Scientist: A tryptophan on a helix lies amid the site this nanobody faces, on a bacterial polymerase beta nucleotidyltransferase domain-containing protein.

The target is: MRWNSMSPDEAPLQKRLAAIFSDTPGLCFAVLVGSRATGAASSSSDWDVALQWAKPGLDMDTLACEERLRERLAHALECSLESVDLINLSSAGLAMRAAVAEEGVPLYGDAELAWFHFLSRTWRELEQWQWEREHHAA

The starting nanobody is: ELQLVESGGGLVQAGGSLTVSCAASGFTISDYALGWSRQAPGKERELVAYIQRSGSKAYEDTVKGRFTISRDNAKNTLYLQMNSLKPEDTAMYYCARMSVSDDEGIYWGQGTQVTVSG

Predicted starting complex, target first:
Amino acid sequence: MRWNSMSPDEAPLQKRLAAIFSDTPGLCFAVLVGSRATGAASSSSDWDVALQWAKPGLDMDTLACEERLRERLAHALECSLESVDLINLSSAGLAMRAAVAEEGVPLYGDAELAWFHFLSRTWRELEQWQWEREHHAA
Amino acid sequence: ELQLVESGGGLVQAGGSLTVSCAASGFTISDYALGWSRQAPGKERELVAYIQRSGSKAYEDTVKGRFTISRDNAKNTLYLQMNSLKPEDTAMYYCARMSVSDDEGIYWGQGTQVTVSG
């Protein structure tokens, strides 16, 4: 299933997922990534969801929220828990963050300031990475 | 030969509208995420509008509702429609292509000046 449009056939699921995300304390935004975001998915493909939490890092409260979220998402998506992969963007490397910025499909929070700040930070880091390559290669 | 060429900048009165364009050559714009950044005198360049490969769009808070990013794949051209312009929108506007996946990084255009008076 491709999750990158406001198709009428997909609207009830998209609204259910958005409600789940909005009911998740401390979650700033959620973005679909991987094969389901790019359109390369099969029915057996994982659901890869990148998350930005308001509190950076891993703590016990965030981990508990992630597990509850995983359960709710698996139920709504009618798949196993193991088919839902949650990615914490606060601990992700530049390559993952760039993939989210380039290819991701926002599921929740894309109108929020945190989402644009993530895009802006990722863009700035790529700019610096390119500068370092050009000046180290010289 | 990869190029990004901005055009359409100029002088406009506060409250007016302007569209800047970015003609791309050497690559297909629908294969990449694209953005508009601006740099005012004495300030750092800042991203103001962004379009993902999927077509999903995002905007900096002070331009949201006034600026619209779009692309025309047939013309291989990126646009920024700017409405309700304010003096603080005065800047050099740059389009850019982002990709980390093929080890190319960011390609910048040369910029087009937008000046908002009054």
């Amino acid at each position: 299933m491709r999750w990158n449009s406001m198709s009428p056939d997909e609207a009830p699921l998209q609204k259910r997922l958005a409600a789940i995300f909005s009911d998740t304390p401390g979650l700033c935004f959620a973005v679909l990534v991987g094969s389901r975001a790019t359109g390369a998915a099969s029915s057996s493909s994982d659901w890869d969801v990148a998350l930005q939490w308001a509190k950076p890092g891993l703590d016990m409260d965030t981990l508990a929220c992630e597990e509850r979220l995983r359960e709710r998402l698996a139920h709504a998506l009618e798949c196993s828990l193991e088919s839902v992969d949650l990615i914490n963007l606060s601990s992700a490397g530049l390559a993952m963050r760039a993939a989210v910025a380039e290819e991701g499909v926002p599921l929740y929070g894309d109108a929020e300031l945190a989402w644009f700040h993530f895009l802006s930070r990722t863009w700035r880091e790529l700019e610096q990475w390119q500068w370092e390559r050009e000046h180290h290669a010289a | 030969e990869l190029q990004l060429v901005e055009s359409g900048g100029g002088l406009v009165q506060a409250g007016g509208s302007l569209t800047v364009s970015c003609a791309a050559s050497g690559f297909t714009i629908s294969d990449y995420a694209l953005g508009w950044s601006r740099q005012a005198p004495g300030k750092e360049r800042e991203l103001v509008a962004y379009i993902q490969r999927s077509g999903s769009k995002a905007y900096e808070d002070t331009v949201k509702g006034r600026f619209t990013i779009s692309r025309d794949n047939a013309k291989n051209t990126l646009y920024l429609q700017m409405n309700s312009l304010k003096p603080e929108d005065t800047a050099m506007y740059y389009c850019a292509r982002m990709s980390v996946s093929d080890d190319e990084g960011i390609y910048w255009g040369q910029g087009t000046q937008v000046t908002v008076s009054g």

Numbering runs sequentially along each chain, without an antibody scheme. How do they meet?

Colleague: That tryptophan, the target's Trp123, meets the binder's framework, CDR2 and CDR3, while the target's Glu102 faces CDR1 and CDR2. All structures and binding effects here are computed, not measured. Each variant is compared with its parent, the best design so far.

Scientist: Take D31P with M98V. Asp31 in CDR1 grazes the target's Glu102, and Met98 in CDR3 rests on its Ala101, Trp123 and Leu126. Tighter, looser or the same?

Colleague: Looser, as predicted. No reliable pose emerges, so contacts cannot explain it. Valine may lack methionine's reach, or proline may distort CDR1.

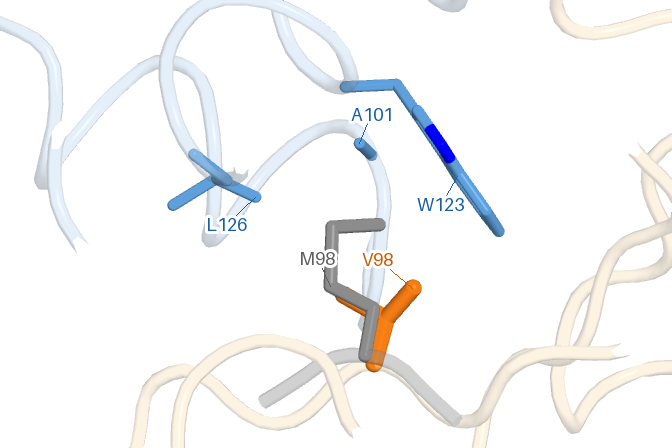
M98V beside target Ala101, Trp123 and Leu126, with the old side chain gray, the new one orange and target residues blue. Only one of the repeated predictions is pictured each time, with dashes for its possible hydrogen bonds; a bond that most other predictions lack is treated as absent in the text.

Scientist: Now Q52Y with V100L. Gln52 in CDR2 hydrogen-bonds to the target backbone at Val100, Ala101 and Gly104. The binder's own Val100, in CDR3, touches target Ala98 and Leu126. Is affinity gained or lost?

Colleague: It loses predicted affinity. The pose is again uncertain, so crowding by the larger side chains is only a guess.

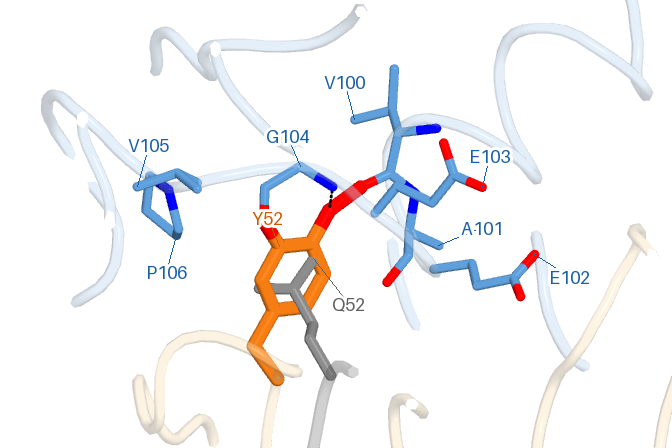
Q52Y beside the target stretch from Val100 to Pro106.

Scientist: Consider R53I with E104M. Arg53 in CDR2 contacts target Glu102 and forms a salt bridge with Glu103, while Glu104 in CDR3 skims target Gln130 and Arg133. Does the pair improve, impair or maintain binding?

Colleague: It greatly improves predicted binding and becomes the parent. Ile53 keeps a backbone hydrogen bond to target Glu102 and lies against Arg2, Glu102 and Glu103. Met104 reaches target Leu126 and Trp129. Burying nonpolar surface plausibly outweighs the lost salt bridge, though neither edit is isolated.

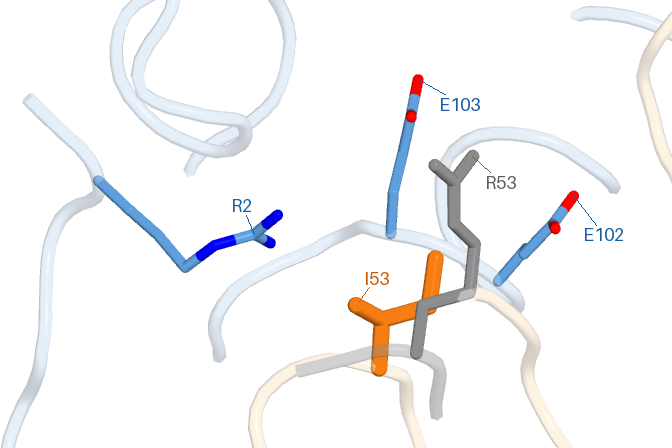
R53I with target Arg2, Glu102 and Glu103.

Scientist: I106S replaces a CDR3 isoleucine lying against target Trp123, Leu126 and Glu127, its backbone bonded to Gln130. Does this variant lose affinity?

Colleague: Yes, the predicted loss is large. Serine hardly reaches Trp123, and the binder's Trp108 also comes off that ring. Isoleucine probably holds together a hydrophobic cluster that a small polar residue cannot fill.

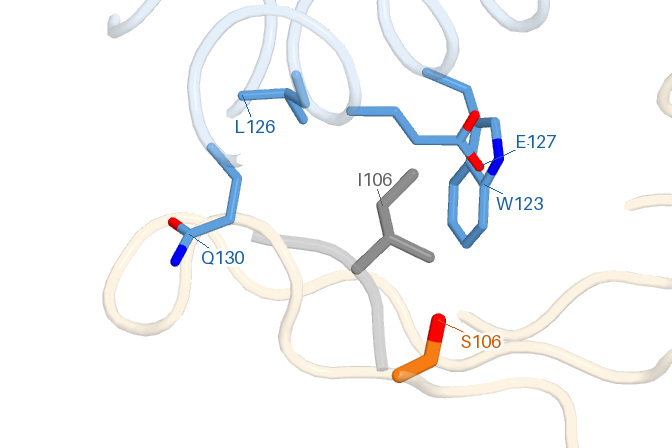
I106S with target Trp123, Leu126, Glu127 and Gln130.

Scientist: Y32H changes a CDR1 tyrosine that only brushes target Glu102. What is the verdict?

Colleague: Tighter in the prediction, so it is carried forward. His32 hydrogen-bonds to Glu102, as does the backbone of binder Ala33. The smaller ring seems to place a donor where the carboxylate can use it.

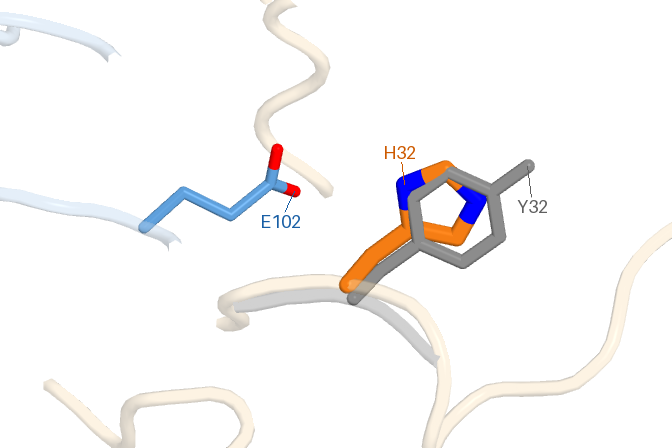
Y32H beside target Glu102.

Scientist: Next is V100L with M104F. Binder Val100 touches target Ala98, Ala99 and Glu102. Met104 touches target Ala95, Leu126 and Trp129, with a backbone bond to Arg133. Does affinity rise or fall?

Colleague: It is predicted to fall. Leu100 adds target Glu103, while Phe104 trades Ala95 for Ala98 and loses the Arg133 bond. Flexible methionine may fit better than a rigid ring, but leucine could equally be responsible.

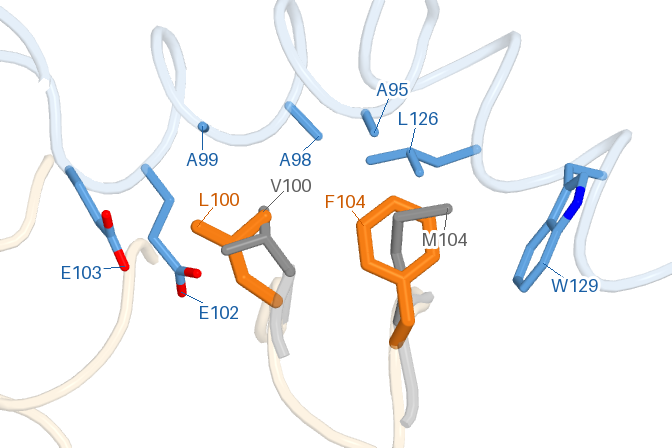
V100L and M104F with target Ala95, Ala98, Glu102, Leu126 and Trp129.

Scientist: What would you estimate for S99Y with I106D? Ser99 in CDR3 grazes target Glu102 and Leu126, and Ile106 sits on target Trp123 and Leu126.

Colleague: Binding is expected to suffer badly. Tyr99 reaches target Leu126 and Trp129, but Asp106 gives up the packing and lies near target Glu127. Repulsion between those like charges probably contributes.

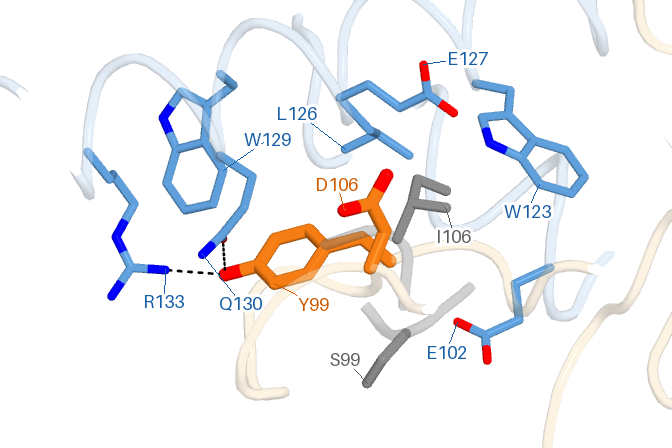
I106D and S99Y with target Trp123, Leu126, Glu127 and Trp129.

Scientist: In S54N with S99T, the CDR2 serine starts against target Asn4, and Ser99 has only its glancing contacts. Is affinity lost?

Colleague: Yes, predicted affinity drops. Asn54 hydrogen-bonds to the target's Gly104 backbone and Thr99 to its Glu102, but binder His32 and Ala33 lose their bonds to Glu102. The new bonds may come at the expense of better ones.

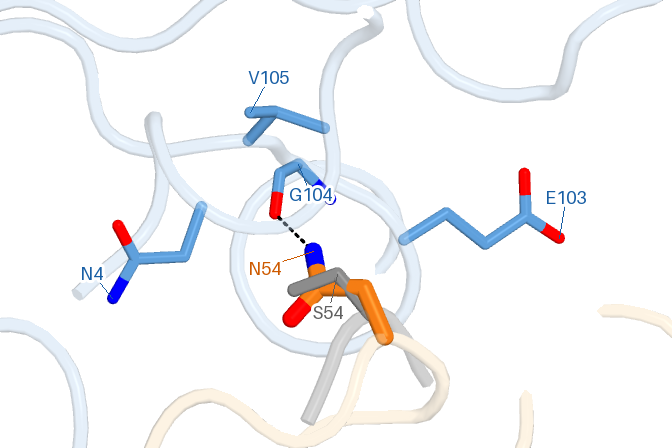
S54N with target Asn4, Glu103, Gly104 and Val105.

Scientist: I53R with M104E restores the starting residues. Ile53 lies on target Glu102 and Glu103, and Met104 on target Ala95, Leu126 and Trp129. Tighter, looser or unchanged?

Colleague: Far looser, by prediction. The salt bridge to Glu103 returns, but Glu104 merely skims target Gln130. This supports the value of the nonpolar pair without separating their shares.

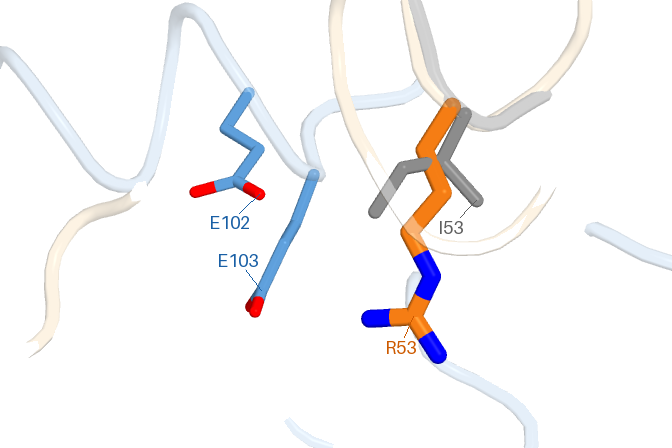
I53R with target Glu102 and Glu103.

Scientist: Take L34S with Q52L. Leu34 in CDR1 has no steady target contact. Gln52 has its bonds to the target backbone and touches Ala101 and Pro106 there. A gain or a loss?

Colleague: A predicted gain, and both edits enter the parent. Leu52 nestles against target Ala101, Gly104 and Trp115, while Ser34 just brushes Trp123. Nonpolar packing may repay the lost hydrogen bonds, although Ser34 could help indirectly.

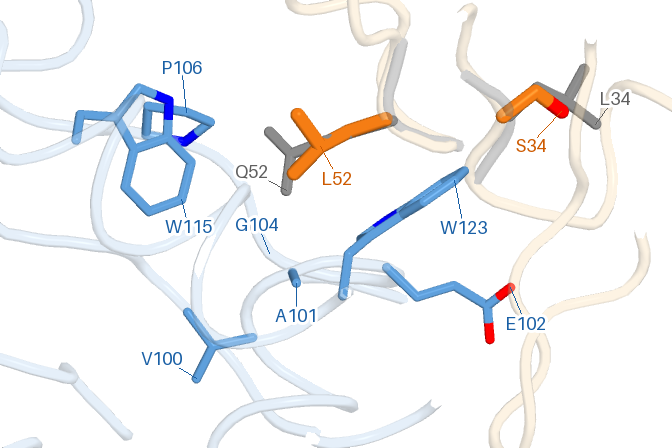
Q52L and L34S with target Ala101, Gly104, Trp115 and Trp123.

Scientist: I53Y with I106Y replaces the isoleucine on target Glu102 and Glu103 and the one on target Trp123 and Leu126. Is binding improved, impaired or maintained?

Colleague: Severely impaired, in the model. Tyr53 hydrogen-bonds to target Arg2 and Tyr106 to target Trp123, yet binder Ala33 loses its Glu102 bond and binder Trp108 leaves Trp123. The bulky rings probably displace their neighbours.

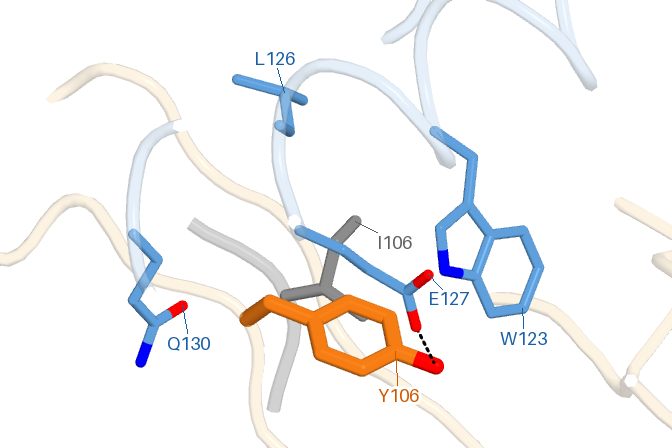
I106Y with target Trp123, Leu126, Glu127 and Gln130.

Scientist: Now L52Y with Y59R, both in CDR2. Leu52 touches target Ala101, Gly104 and Trp115, and Tyr59 grazes target Phe116. Does the variant lose affinity?

Colleague: Yes, computed affinity falls sharply. Arg59 still only grazes Phe116. Tyr52 spreads over more of the target, but binder Ala33 and Ile53 lose their backbone bonds to Glu102, suggesting that the ring pushes the loops out of position.

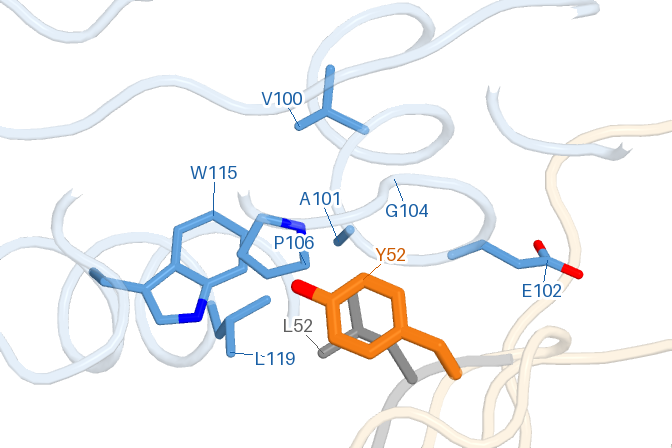
L52Y with target Ala101, Glu102, Gly104, Pro106 and Trp115.

Scientist: Your verdict on D31T with H32R? Asp31 skims target Glu102, and His32 hydrogen-bonds to it.

Colleague: Looser, as modelled. Both new residues hardly reach Glu102. Although arginine offers the opposite charge, hydrogen-bond geometry appears to matter more here.

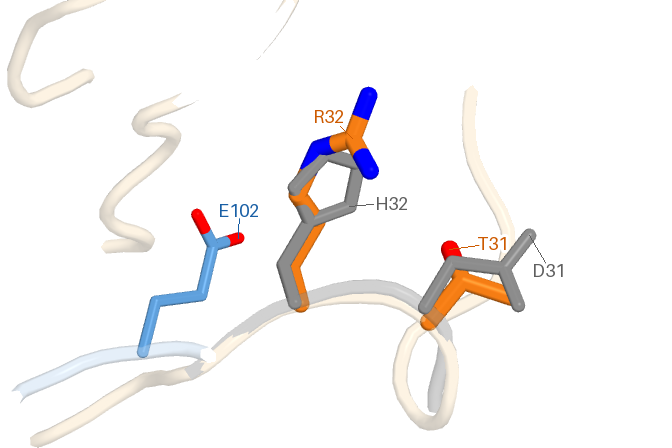
H32R and D31T beside target Glu102.

Scientist: A96Y changes a CDR3 alanine resting on target Trp123. Does it gain or lose affinity?

Colleague: It loses predicted affinity. Tyr96 touches Trp123 and binder Ser37 joins it, but binder Tyr50 and Trp108 lose their packing there. Alanine probably leaves room for those aromatic neighbours.

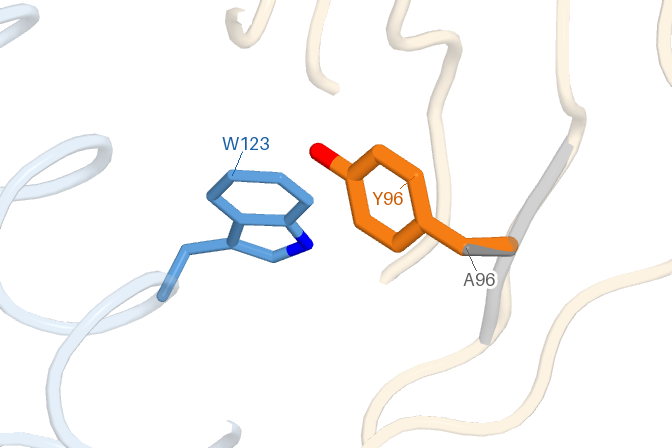
A96Y beside target Trp123.

Scientist: Estimate the effect of H32K with I53Y. His32 bonds to target Glu102, and Ile53 lies along Glu102 and Glu103.

Colleague: Binding is expected to be much weaker. Lys32 scarcely meets Glu102, and binder Ala33 loses its bond too. Tyr53 bonds to target Arg2 but no longer lies against either glutamate. Disruption around Glu102 is the likely cost, from either edit or both.

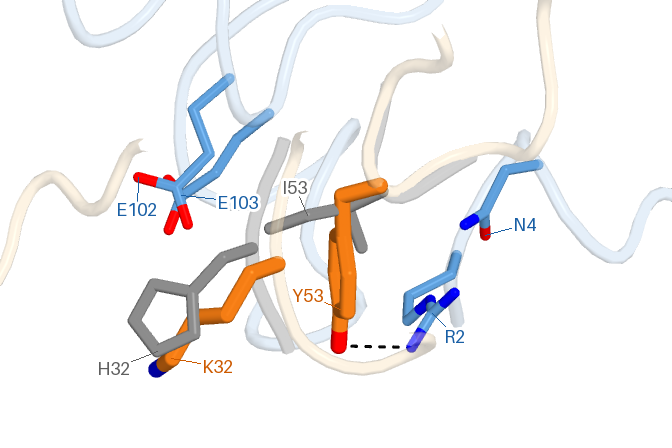
I53Y and H32K with target Arg2, Asn4, Glu102 and Glu103.

Scientist: L52I with Y59F alters the leucine on target Ala101, Gly104 and Trp115, and the tyrosine brushing target Phe116. Is affinity lost?

Colleague: Yes, according to the prediction. Ile52 trades those contacts for target Pro106, while Phe59 stays marginal. Branching nearer the backbone may keep isoleucine out of leucine's niche.

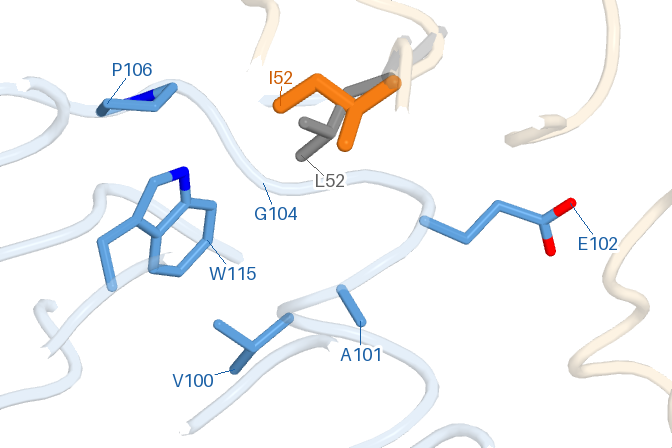
L52I with target Ala101, Gly104, Pro106 and Trp115.

Scientist: S99A with S101G changes CDR3 serines that each graze target Glu102. Tighter, looser or the same?

Colleague: About the same in predicted binding, so the parent stays. Ala99 still grazes Glu102, and Gly101 has no steady contact. These hydroxyls seem dispensable, though the contacts do not explain why the accompanying loss of binder His32's bond and some packing is tolerated.

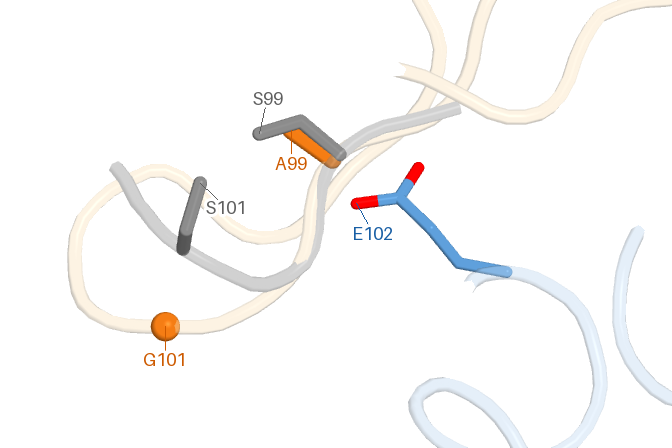
S99A and S101G beside target Glu102.

Scientist: Consider S56G with R97G. Ser56 in CDR2 touches target Pro106, and Arg97 in CDR3 has no lasting target contact. Is affinity gained or lost?

Colleague: Lost, in the model. Neither glycine holds a contact, and binder His32 and Val100 lose hydrogen bonds to target Glu102. The glycines may make the loops too flexible.

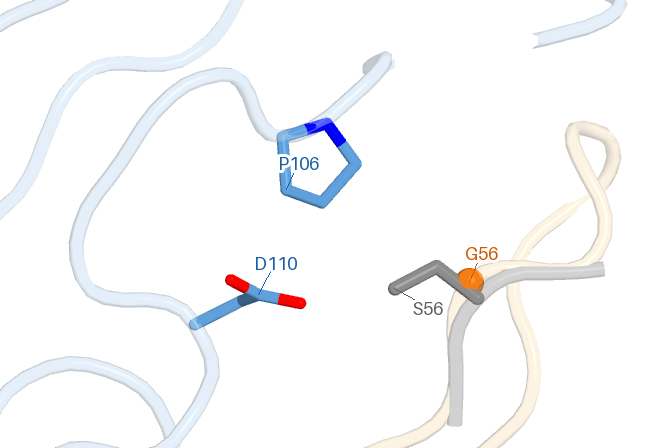
S56G with target Pro106 and Asp110.

Scientist: Which design is best overall?

Colleague: The one carrying Y32H, L34S, Q52L, R53I and E104M. It is predicted to bind far better than the start, with a confidently modelled interface.

Its sequence is: ELQLVESGGGLVQAGGSLTVSCAASGFTISDHASGWSRQAPGKERELVAYILISGSKAYEDTVKGRFTISRDNAKNTLYLQMNSLKPEDTAMYYCARMSVSDDMGIYWGQGTQVTVSG

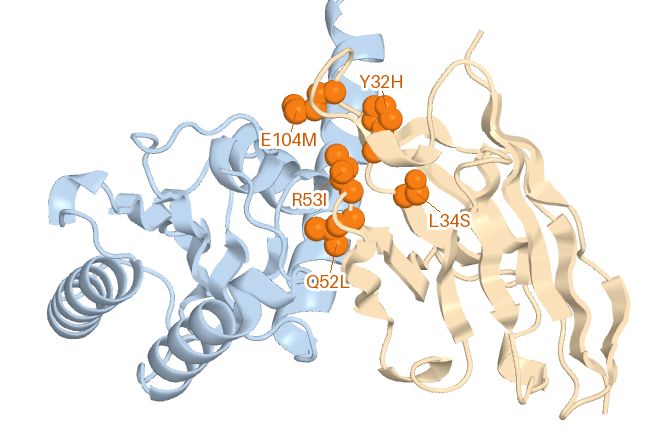
The whole final complex, with the target pale blue, the binder pale orange and side chains that differ from the start as orange spheres.

Scientist: So what does this target want from a binder?

Colleague: The predictions favor well-fitted nonpolar cover over the target's Trp123, Leu126 and Trp129. The binder supplies it through Ile106, flexible Met98 and Met104, Leu47, and aromatic Tyr50 and Trp108, with a small Ala96 leaving room.

Around the target's Glu102, they favor hydrogen bonds from binder His32 and the backbones of Ala33, Ile53 and Val100. Medium aliphatic side chains suit that region, with leucine at binder position 52 and isoleucine at 53, though their support comes from paired edits.

They disfavor serine at binder position 106 and tyrosine at 96. Variants with aspartate at 106, tyrosine at 52, 53 or 106, or a long basic residue at 32 also fare worse, always alongside another edit. Here a new contact is best judged together with whatever it displaces around the target's Trp123 and Glu102.